Side-chain substitutions in an antibody Fv against a bacterial monooxygenase domain protein

The target is an antibiotic biosynthesis monooxygenase domain-containing protein from Alphaproteobacteria, and the binder is an antibody Fv. Every structure and binding outcome described here is a computational prediction, not a measurement.

Target sequence: MFVAAYWWKVHPGKEEQFRAAWRRGTALIREKYGSLGSRLHYEAETGRFIGIAEWPDRGTWQRAFDARMVYDEPDTRAAFVDAISDWAEEPLLLMEVTDDLLGRQD

Starting design: VH: QVELVQSGAEVKKPGESLKISCKGSGYIFTFFHIGWVRQAPGKGLEWMGEIEPHNLDIEYSPSFQGQVTISADKSISTAYLQWSSLKASDTAMYYCARTMLFLHVLAYWGQGTLVTVSS VL: DIALTQPASVSGSPGQSITISCTGTSSGNDKFEFFSWYQQHPGKAPKLMIYENAQRPSGVSNRFSGSKSGNTASLTISGLQAEDEADYYCSSYVFFRKIYVFGGGTKLTVL

Predicted complex (target, then binder):
């Protein structure tokens, strides 16, 4: 299992717009490229939203990354980009899961 | 700091070969596509193609397919543009440019390499 | 035939606003959905001014704004200054063909 993380800062007052577009875009990416899902977090110390996504393996993530995570819903992409004020120059984290002790619900 | 540093200006004759370089620094080279853009003297910008350095996949503009070779050496974070036989019409400024994360946008540009091909 | 068409030149006086247009021509599944604008001073590399139709990179003045309507993108420069005198290129990536297209460029003269 492979984990990728990214961060965004969001314009004041556009947090709900960002989260809605993020949820829809995440679902489209999962359907198109085969991710296992993602969780969105807020890091208060930096004022950043952080998305942490699970992938079956690095190769599956790499194919999606090389395709630039593109999905065919321009209005969702436009709403997403409109909401962000700053974002990661590179993936924040790229990690292999070595030991998984989190309780999972199937 | 993302930086693209290109090789120096070249003066060549028709029929000669040439390989120019673009060295990336300040970022993970294999995460981003490198594109090549031509600008003939007094003319506009023309996209020639791009390389994905992770897997060395190349996309050429139809106008440049078979005219040039794009390549990369990821061990030294360097992309290349190469001609096997230069023509006078290849006289131009050549830029490399790196994309933005996830977006098809040329956000970072090299300083350019002037190639002059004359008898 | 895939092309982005810009006027060859535009001019304005200091303090005025000007707009540069960029109109896409294509057929079939070719679409111009997301536009970028580049500024180029003589002898310099292009600089990204606008991406994704309307977004400004860090460090680009808010005097520069972008918009899109259908296949036409617009770059507006308000409060025109002498340093804005340059060539301006629109660009868009055509997803179906996996290529970037540049407009022919517009020379902005500040009188």
């Amino acid at each position: 299992m492979f984990v990728a993380a990214y961060w965004w800062k969001v314009h004041p007052g556009k947090e709900e717009q960002f989260r809605a577009a993020w949820r829809r875009g995440t679902a489209l990416i999962r359907e198109k490229y085969g991710s296992l899902g993602s969780r969105l977090h807020y890091e208060a110390e930096t004022g950043r939203f952080i998305g942490i996504a699970e992938w079956p393996d690095r190769g599956t993530w790499q194919r999606a990354f090389d395709a630039r995570m593109v999905y065919d819903e321009p209005d969702t992409r436009a709403a997403f980009v409109d909401a962000i004020s700053d974002w990661a120059e590179e993936p924040l984290l790229l990690m292999e899961v070595t030991d998984d002790l989190l309780g999972r619900q199937d | 700091q993302v930086e693209l540093v290109q090789s120096g200006a070249e003066v060549k004759k028709p029929g000669e070969s040439l390989k120019i370089s673009c060295k990336g620094s300040g970022y993970i080279f294999t995460f981003f596509h490198i594109g090549w853009v031509r600008q003939a003297p007094g003319k506009g910008l023309e996209w020639m193609g791009e390389i994905e350095p992770h897997n060395l996949d190349i996309e050429y503009s139809p106008s440049f397919q078979g005219q040039v070779t794009i390549s990369a050496d990821k061990s030294i974070s360097t992309a290349y543009l190469q001609w096997s036989s230069l023509k006078a019409s290849d006289t131009a400024m050549y830029y490399c440019a790196r994309t933005m994360l996830f977006l098809h946008v040329l956000a970072y540009w090299g300083q350019g390499t002037l190639v002059t091909v004359s008898s | 035939d895939i092309a982005l068409t810009q006027p060859a030149s535009v001019s304005g006086s200091p303090g005025q606003s000007i707009t540069i247009s960029c109109t896409g021509t294509s057929s079939g599944n070719d679409k111009f959905e997301f536009f970028s604008w580049y500024q180029q001073h003589p002898g310099k590399a292009p600089k990204l001014m606008i991406y994704e139709n309307a977004q400004r990179p860090s460090g680009v003045s808010n005097r520069f704004s972008g918009s899109k309507s259908g296949n036409t993108a617009s770059l507006t420069i308000s409060g025109l200054q002498a340093e804005d005198e340059a060539d301006y290129y629109c660009s868009s990536y055509v997803f179906f063909r996996k290529i970037y297209v540049f407009g022919g460029g517009t020379k902005l003269t500040v009188l």

Binder residues carry H: for the heavy chain or L: for the light chain, and target residues have no prefix. Numbering runs sequentially along each chain, not by an antibody scheme.

In the starting design, CDR-H3 lies against the target's Tyr6, Phe65, Met69 and Trp87, while CDR-H1 meets the loop carrying Glu90 and Pro91. CDR-H2 faces the helical residues Gln62 and Asp66, and side chains from both binder chains gather around Arg68. The light chain also covers a helical stretch from Pro74 to Val81. Each mutant is made from and compared with the current lead, which at first is this design.

1. The predicted outcome for arginine in place of H:Tyr27 is a large loss of binding. This CDR-H1 tyrosine only grazes Glu90, yet the mutant cannot be placed reliably on the target. So light a contact does not explain the loss, though the ring may help to shape its own loop.

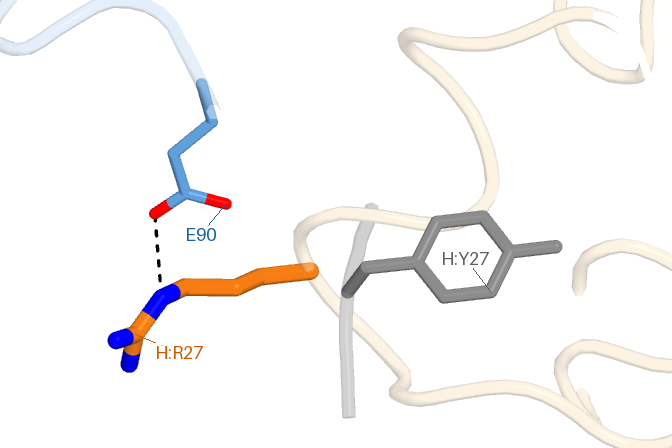
Arginine in place of H:Tyr27 beside Glu90, with the old side chain gray, the new one orange and the target blue. In every panel, a dashed line is a polar contact in that particular model; a bond that most other predictions lack is treated as absent in the text.

2. Valine in place of H:Phe102 is predicted to impair binding severely. The CDR-H3 phenylalanine nestles against Tyr6, Phe65, Arg68 and Met69, whereas the mutant has no dependable binding position. A short, branched valine probably cannot span the surface that the ring covers.

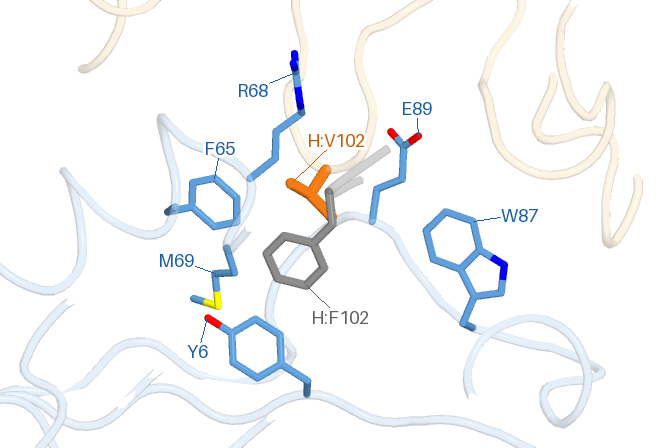
Valine in place of H:Phe102, with Tyr6, Phe65, Arg68 and Met69.

3. The mutant with glutamate in place of H:Phe102 shows far poorer predicted binding. Glutamate could in principle pair with Arg68, but no convincing complex emerges. Together with the valine result, this suggests that the largely nonpolar patch needs both bulk and hydrophobicity.

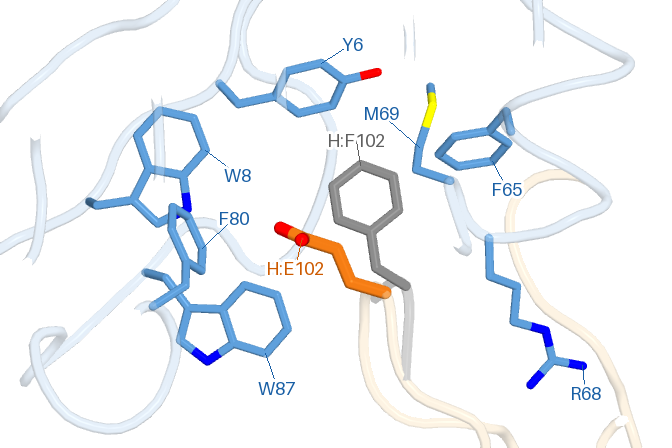
Glutamate in place of H:Phe102, overlaid on the earlier pose among Tyr6, Phe65, Arg68 and Met69.

4. With tryptophan in place of H:Phe31, the binder is expected to hold the target far less tightly. The original CDR-H1 ring rests on Phe65, Pro91 and Leu94, and the mutant's placement is uncertain. Tryptophan is also aromatic, so its larger size is a plausible cause.

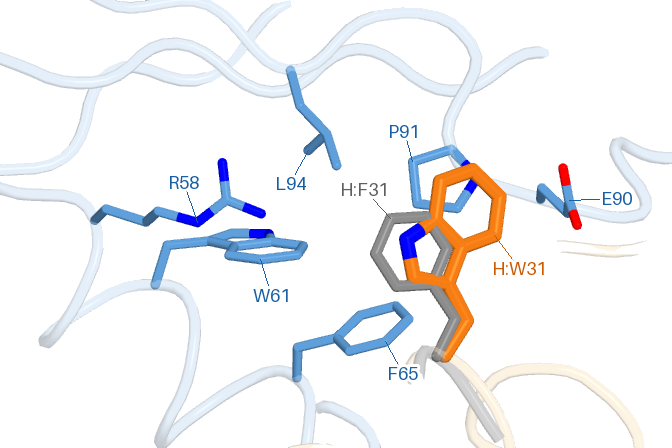
Tryptophan in place of H:Phe31, overlaid on the earlier pose near Phe65, Pro91 and Leu94.

5. The computed outcome for tyrosine in place of H:Met100 is a large loss. This CDR-H3 methionine leans on Trp87, while the mutant yields no trustworthy arrangement. A flexible chain may adapt to the target's indole ring in a way that a rigid tyrosine cannot.

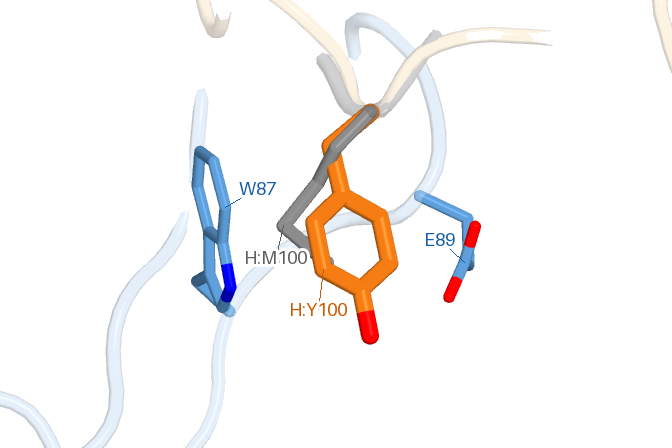
Tyrosine in place of H:Met100, overlaid on the earlier pose beside Trp87 and Glu89.

6. Introducing glutamine in place of L:Glu52 sharply impairs modelled binding. The CDR-L2 glutamate forms a salt bridge with Arg77 and touches Val81, but the mutant's contacts cannot be assigned with confidence. Glutamine keeps nearly the same shape, which points to the negative charge as the important feature.

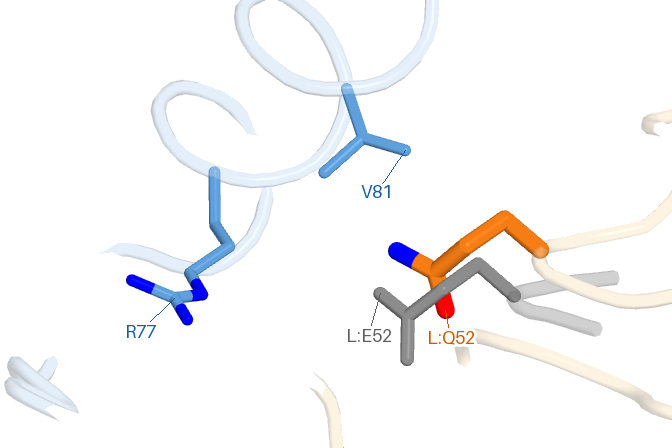
Glutamine in place of L:Glu52, with Arg77 and Val81.

7. The mutant with methionine in place of H:Thr99 shows much weaker predicted binding. Threonine sits against Arg68 near the base of CDR-H3, and with methionine the binder finds no clear seat. The longer side chain may crowd the residues around that arginine.

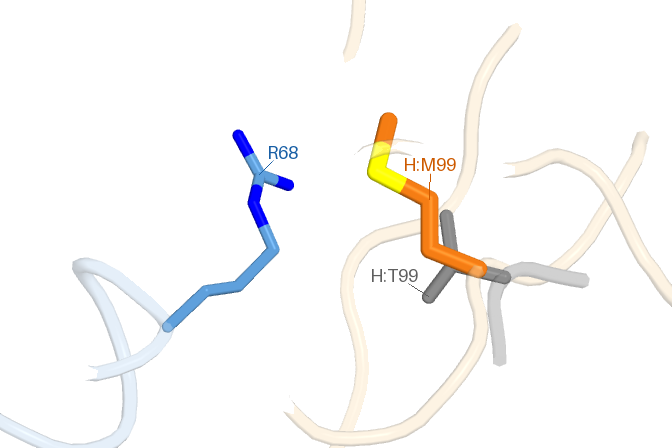
Methionine in place of H:Thr99, next to Arg68.

8. With lysine in place of H:His54, the binder is expected to bind far less well. The CDR-H2 histidine lies against Gln62, whereas the mutant has no well-defined position on the target. A compact ring may suit this helix surface better than a long, charged chain.

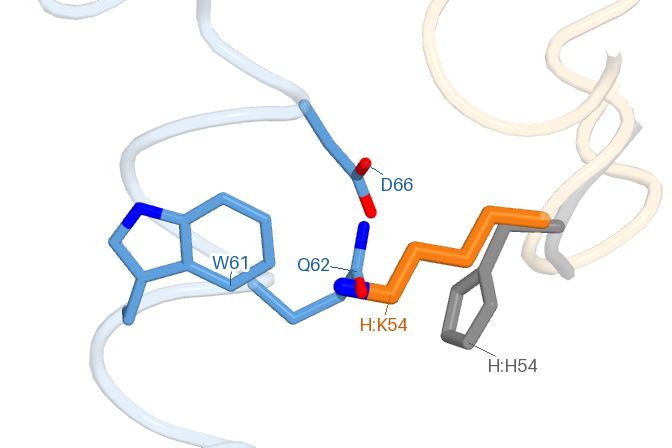
Lysine in place of H:His54, overlaid on the earlier pose near Trp61, Gln62 and Asp66.

9. The predicted outcome for threonine in place of H:Ile28 is a large gain. In CDR-H1, isoleucine hydrogen-bonds to Glu90 through its backbone, but its side chain offers only nonpolar contact. Threonine keeps the backbone bond and adds one from its hydroxyl, probably a better match for a carboxylate. Elsewhere, H:Asn55 gains a hydrogen bond to Asp66. This mutant becomes the current lead.

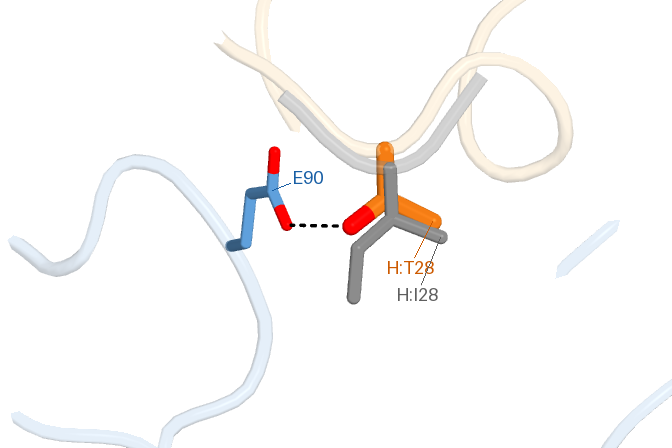
Threonine in place of H:Ile28, beside Glu90.

10. Aspartate in place of H:Glu50 has little effect on predicted binding. The CDR-H2 glutamate forms a salt bridge with Arg68, while the shorter aspartate makes no consistent target contact, and the bond from H:Asn55 to Asp66 also disappears. These losses do not account for the even result, so the two interactions may contribute little on balance. The current lead keeps glutamate.

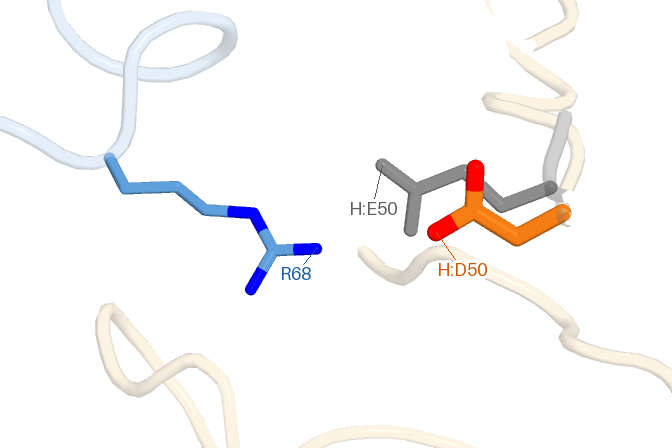
Aspartate in place of H:Glu50, with Arg68.

11. The mutant with lysine in place of H:His54, now made alongside H:Thr28, shows far poorer computed binding. Histidine still touches Gln62 in the current lead, and lysine again leaves the complex poorly defined. The penalty thus appears in both backgrounds, and histidine stays.

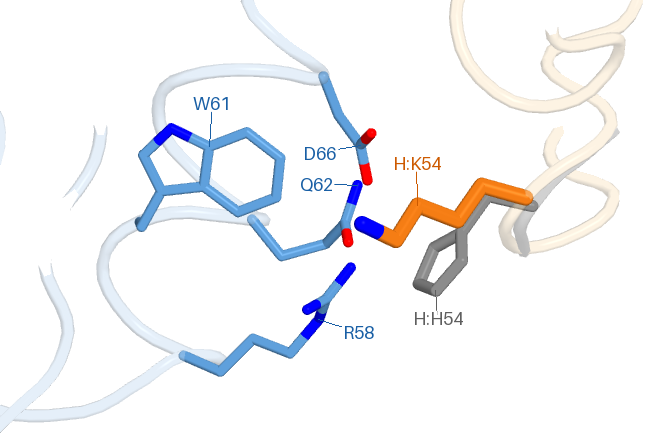
Lysine in place of H:His54, overlaid on the earlier pose with Arg58, Trp61, Gln62 and Asp66.

12. With asparagine in place of H:Glu52, the binder is expected to bind more tightly. This CDR-H2 glutamate presses against Asp66, bringing like charges together. Neutral asparagine hydrogen-bonds to the same aspartate, so the substitution probably exchanges repulsion for attraction. It joins H:Thr28 in the current lead.

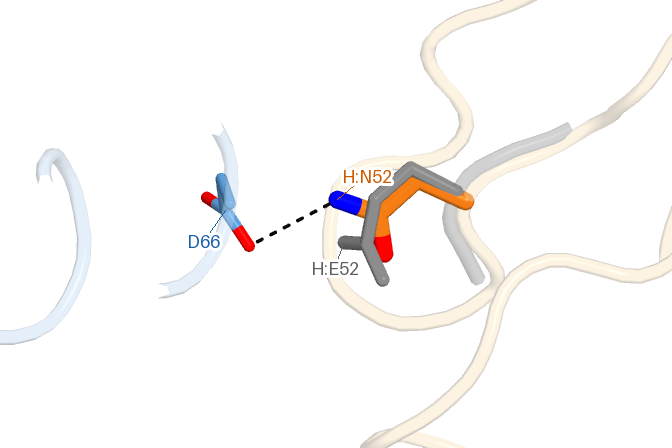
Asparagine in place of H:Glu52, beside Asp66.

13. The modelled outcome for tyrosine in place of H:His33 is a gain. Either ring at this CDR-H1 position lies against Arg68, but histidine hydrogen-bonds to that arginine and tyrosine to the backbone of Asp66. L:Phe34 also picks up contact with Ala78. Tyrosine's longer reach may anchor the helix while preserving the packing, and the substitution is carried forward.

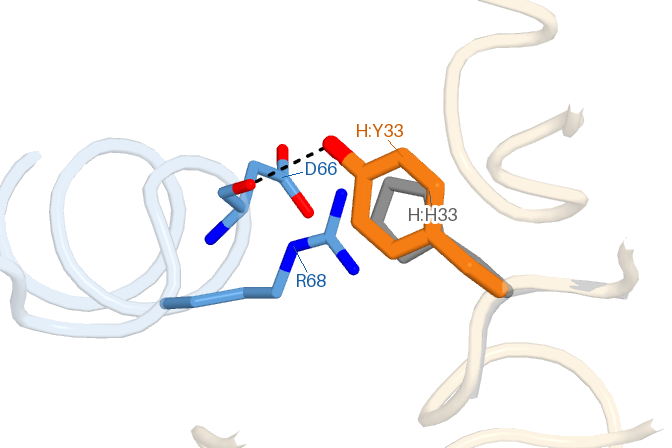
Tyrosine in place of H:His33, with Asp66 and Arg68.

14. Serine in place of L:Lys98 leaves predicted binding about the same. Neither residue at this CDR-L3 position keeps steady contact with the target, which probably explains why length and charge matter little here. The current lead retains lysine.

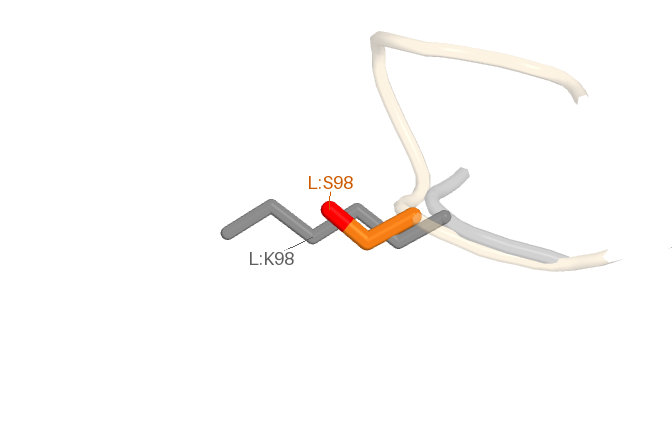
Serine in place of L:Lys98, with no target residue near enough to draw.

15. The mutant with tyrosine in place of H:Leu101 shows poorer predicted binding. This CDR-H3 leucine fits against Phe65, Trp87, Glu89, Glu90 and Pro91. Tyrosine keeps most of these neighbours and reaches Tyr6 and Ala88, but it gives up Trp87, and H:Tyr108 loses its hydrogen bond to Glu89. The new contacts apparently do not repay those losses, so leucine stays.

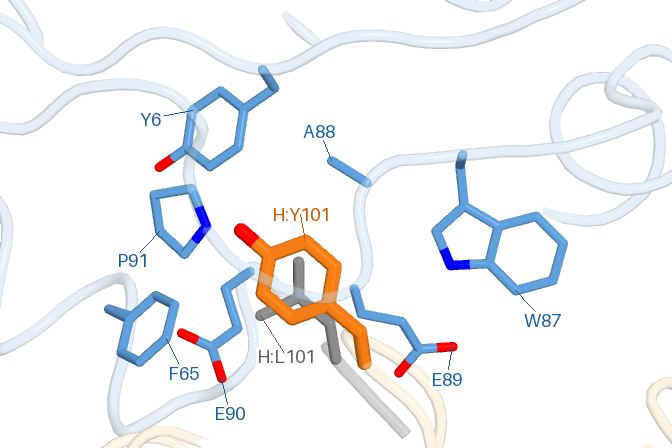
Tyrosine in place of H:Leu101, among Tyr6, Phe65 and the stretch from Trp87 to Pro91.

16. With histidine in place of H:Thr28, the binder is expected to bind much as before. Histidine preserves both backbone and side-chain hydrogen bonding to Glu90 and adds some packing against it. Since isoleucine also packs there, the side-chain hydrogen bond seems to be what distinguishes the two polar residues from it. The current lead keeps threonine.

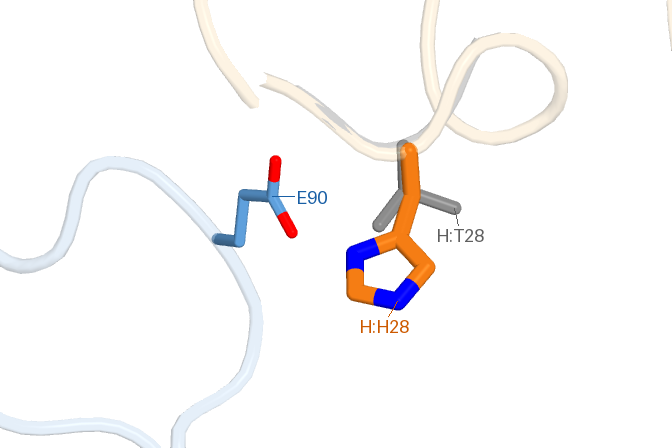
Histidine in place of H:Thr28, beside Glu90.

The best design in the series combines threonine in place of H:Ile28, tyrosine in place of H:His33 and asparagine in place of H:Glu52. It is predicted to bind far better than the starting design, with a confidently modelled interface.

Final design: VH: QVELVQSGAEVKKPGESLKISCKGSGYTFTFFYIGWVRQAPGKGLEWMGEINPHNLDIEYSPSFQGQVTISADKSISTAYLQWSSLKASDTAMYYCARTMLFLHVLAYWGQGTLVTVSS VL: DIALTQPASVSGSPGQSITISCTGTSSGNDKFEFFSWYQQHPGKAPKLMIYENAQRPSGVSNRFSGSKSGNTASLTISGLQAEDEADYYCSSYVFFRKIYVFGGGTKLTVL

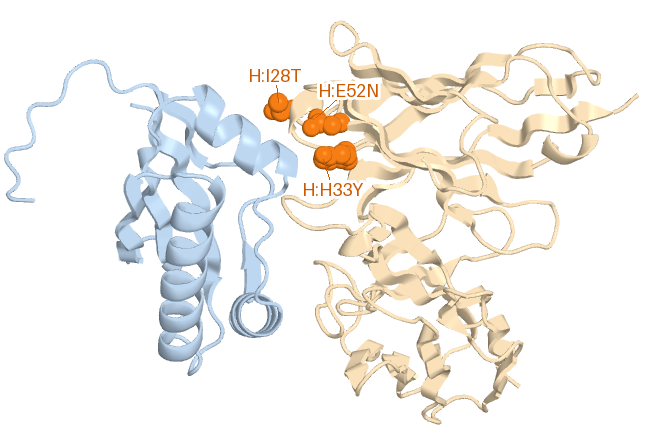
The whole final complex, with the target pale blue, the binder pale orange and the side chains that differ from the start as orange spheres.

Against this target, the predictions favor a closely fitted hydrophobic centre. H:Phe31, H:Met100, H:Leu101 and H:Phe102 cover the surface around Phe65 and Trp87. Larger aromatic rings are disfavored at the first three positions, as is a small or acidic residue at the last.

Around that centre, the predictions favor hydrogen-bond donors facing the target's acidic residues: threonine or histidine at H:28 for Glu90, asparagine at H:52 for Asp66, and tyrosine at H:33 for the Asp66 backbone. A negative charge suits L:52, opposite Arg77, but is best avoided at H:52, opposite Asp66. Not every salt bridge seems essential, since the one from H:Glu50 can go at little computed cost. The predictions also favor keeping tyrosine over arginine at H:27, histidine over lysine at H:54, and compact threonine over methionine at H:99.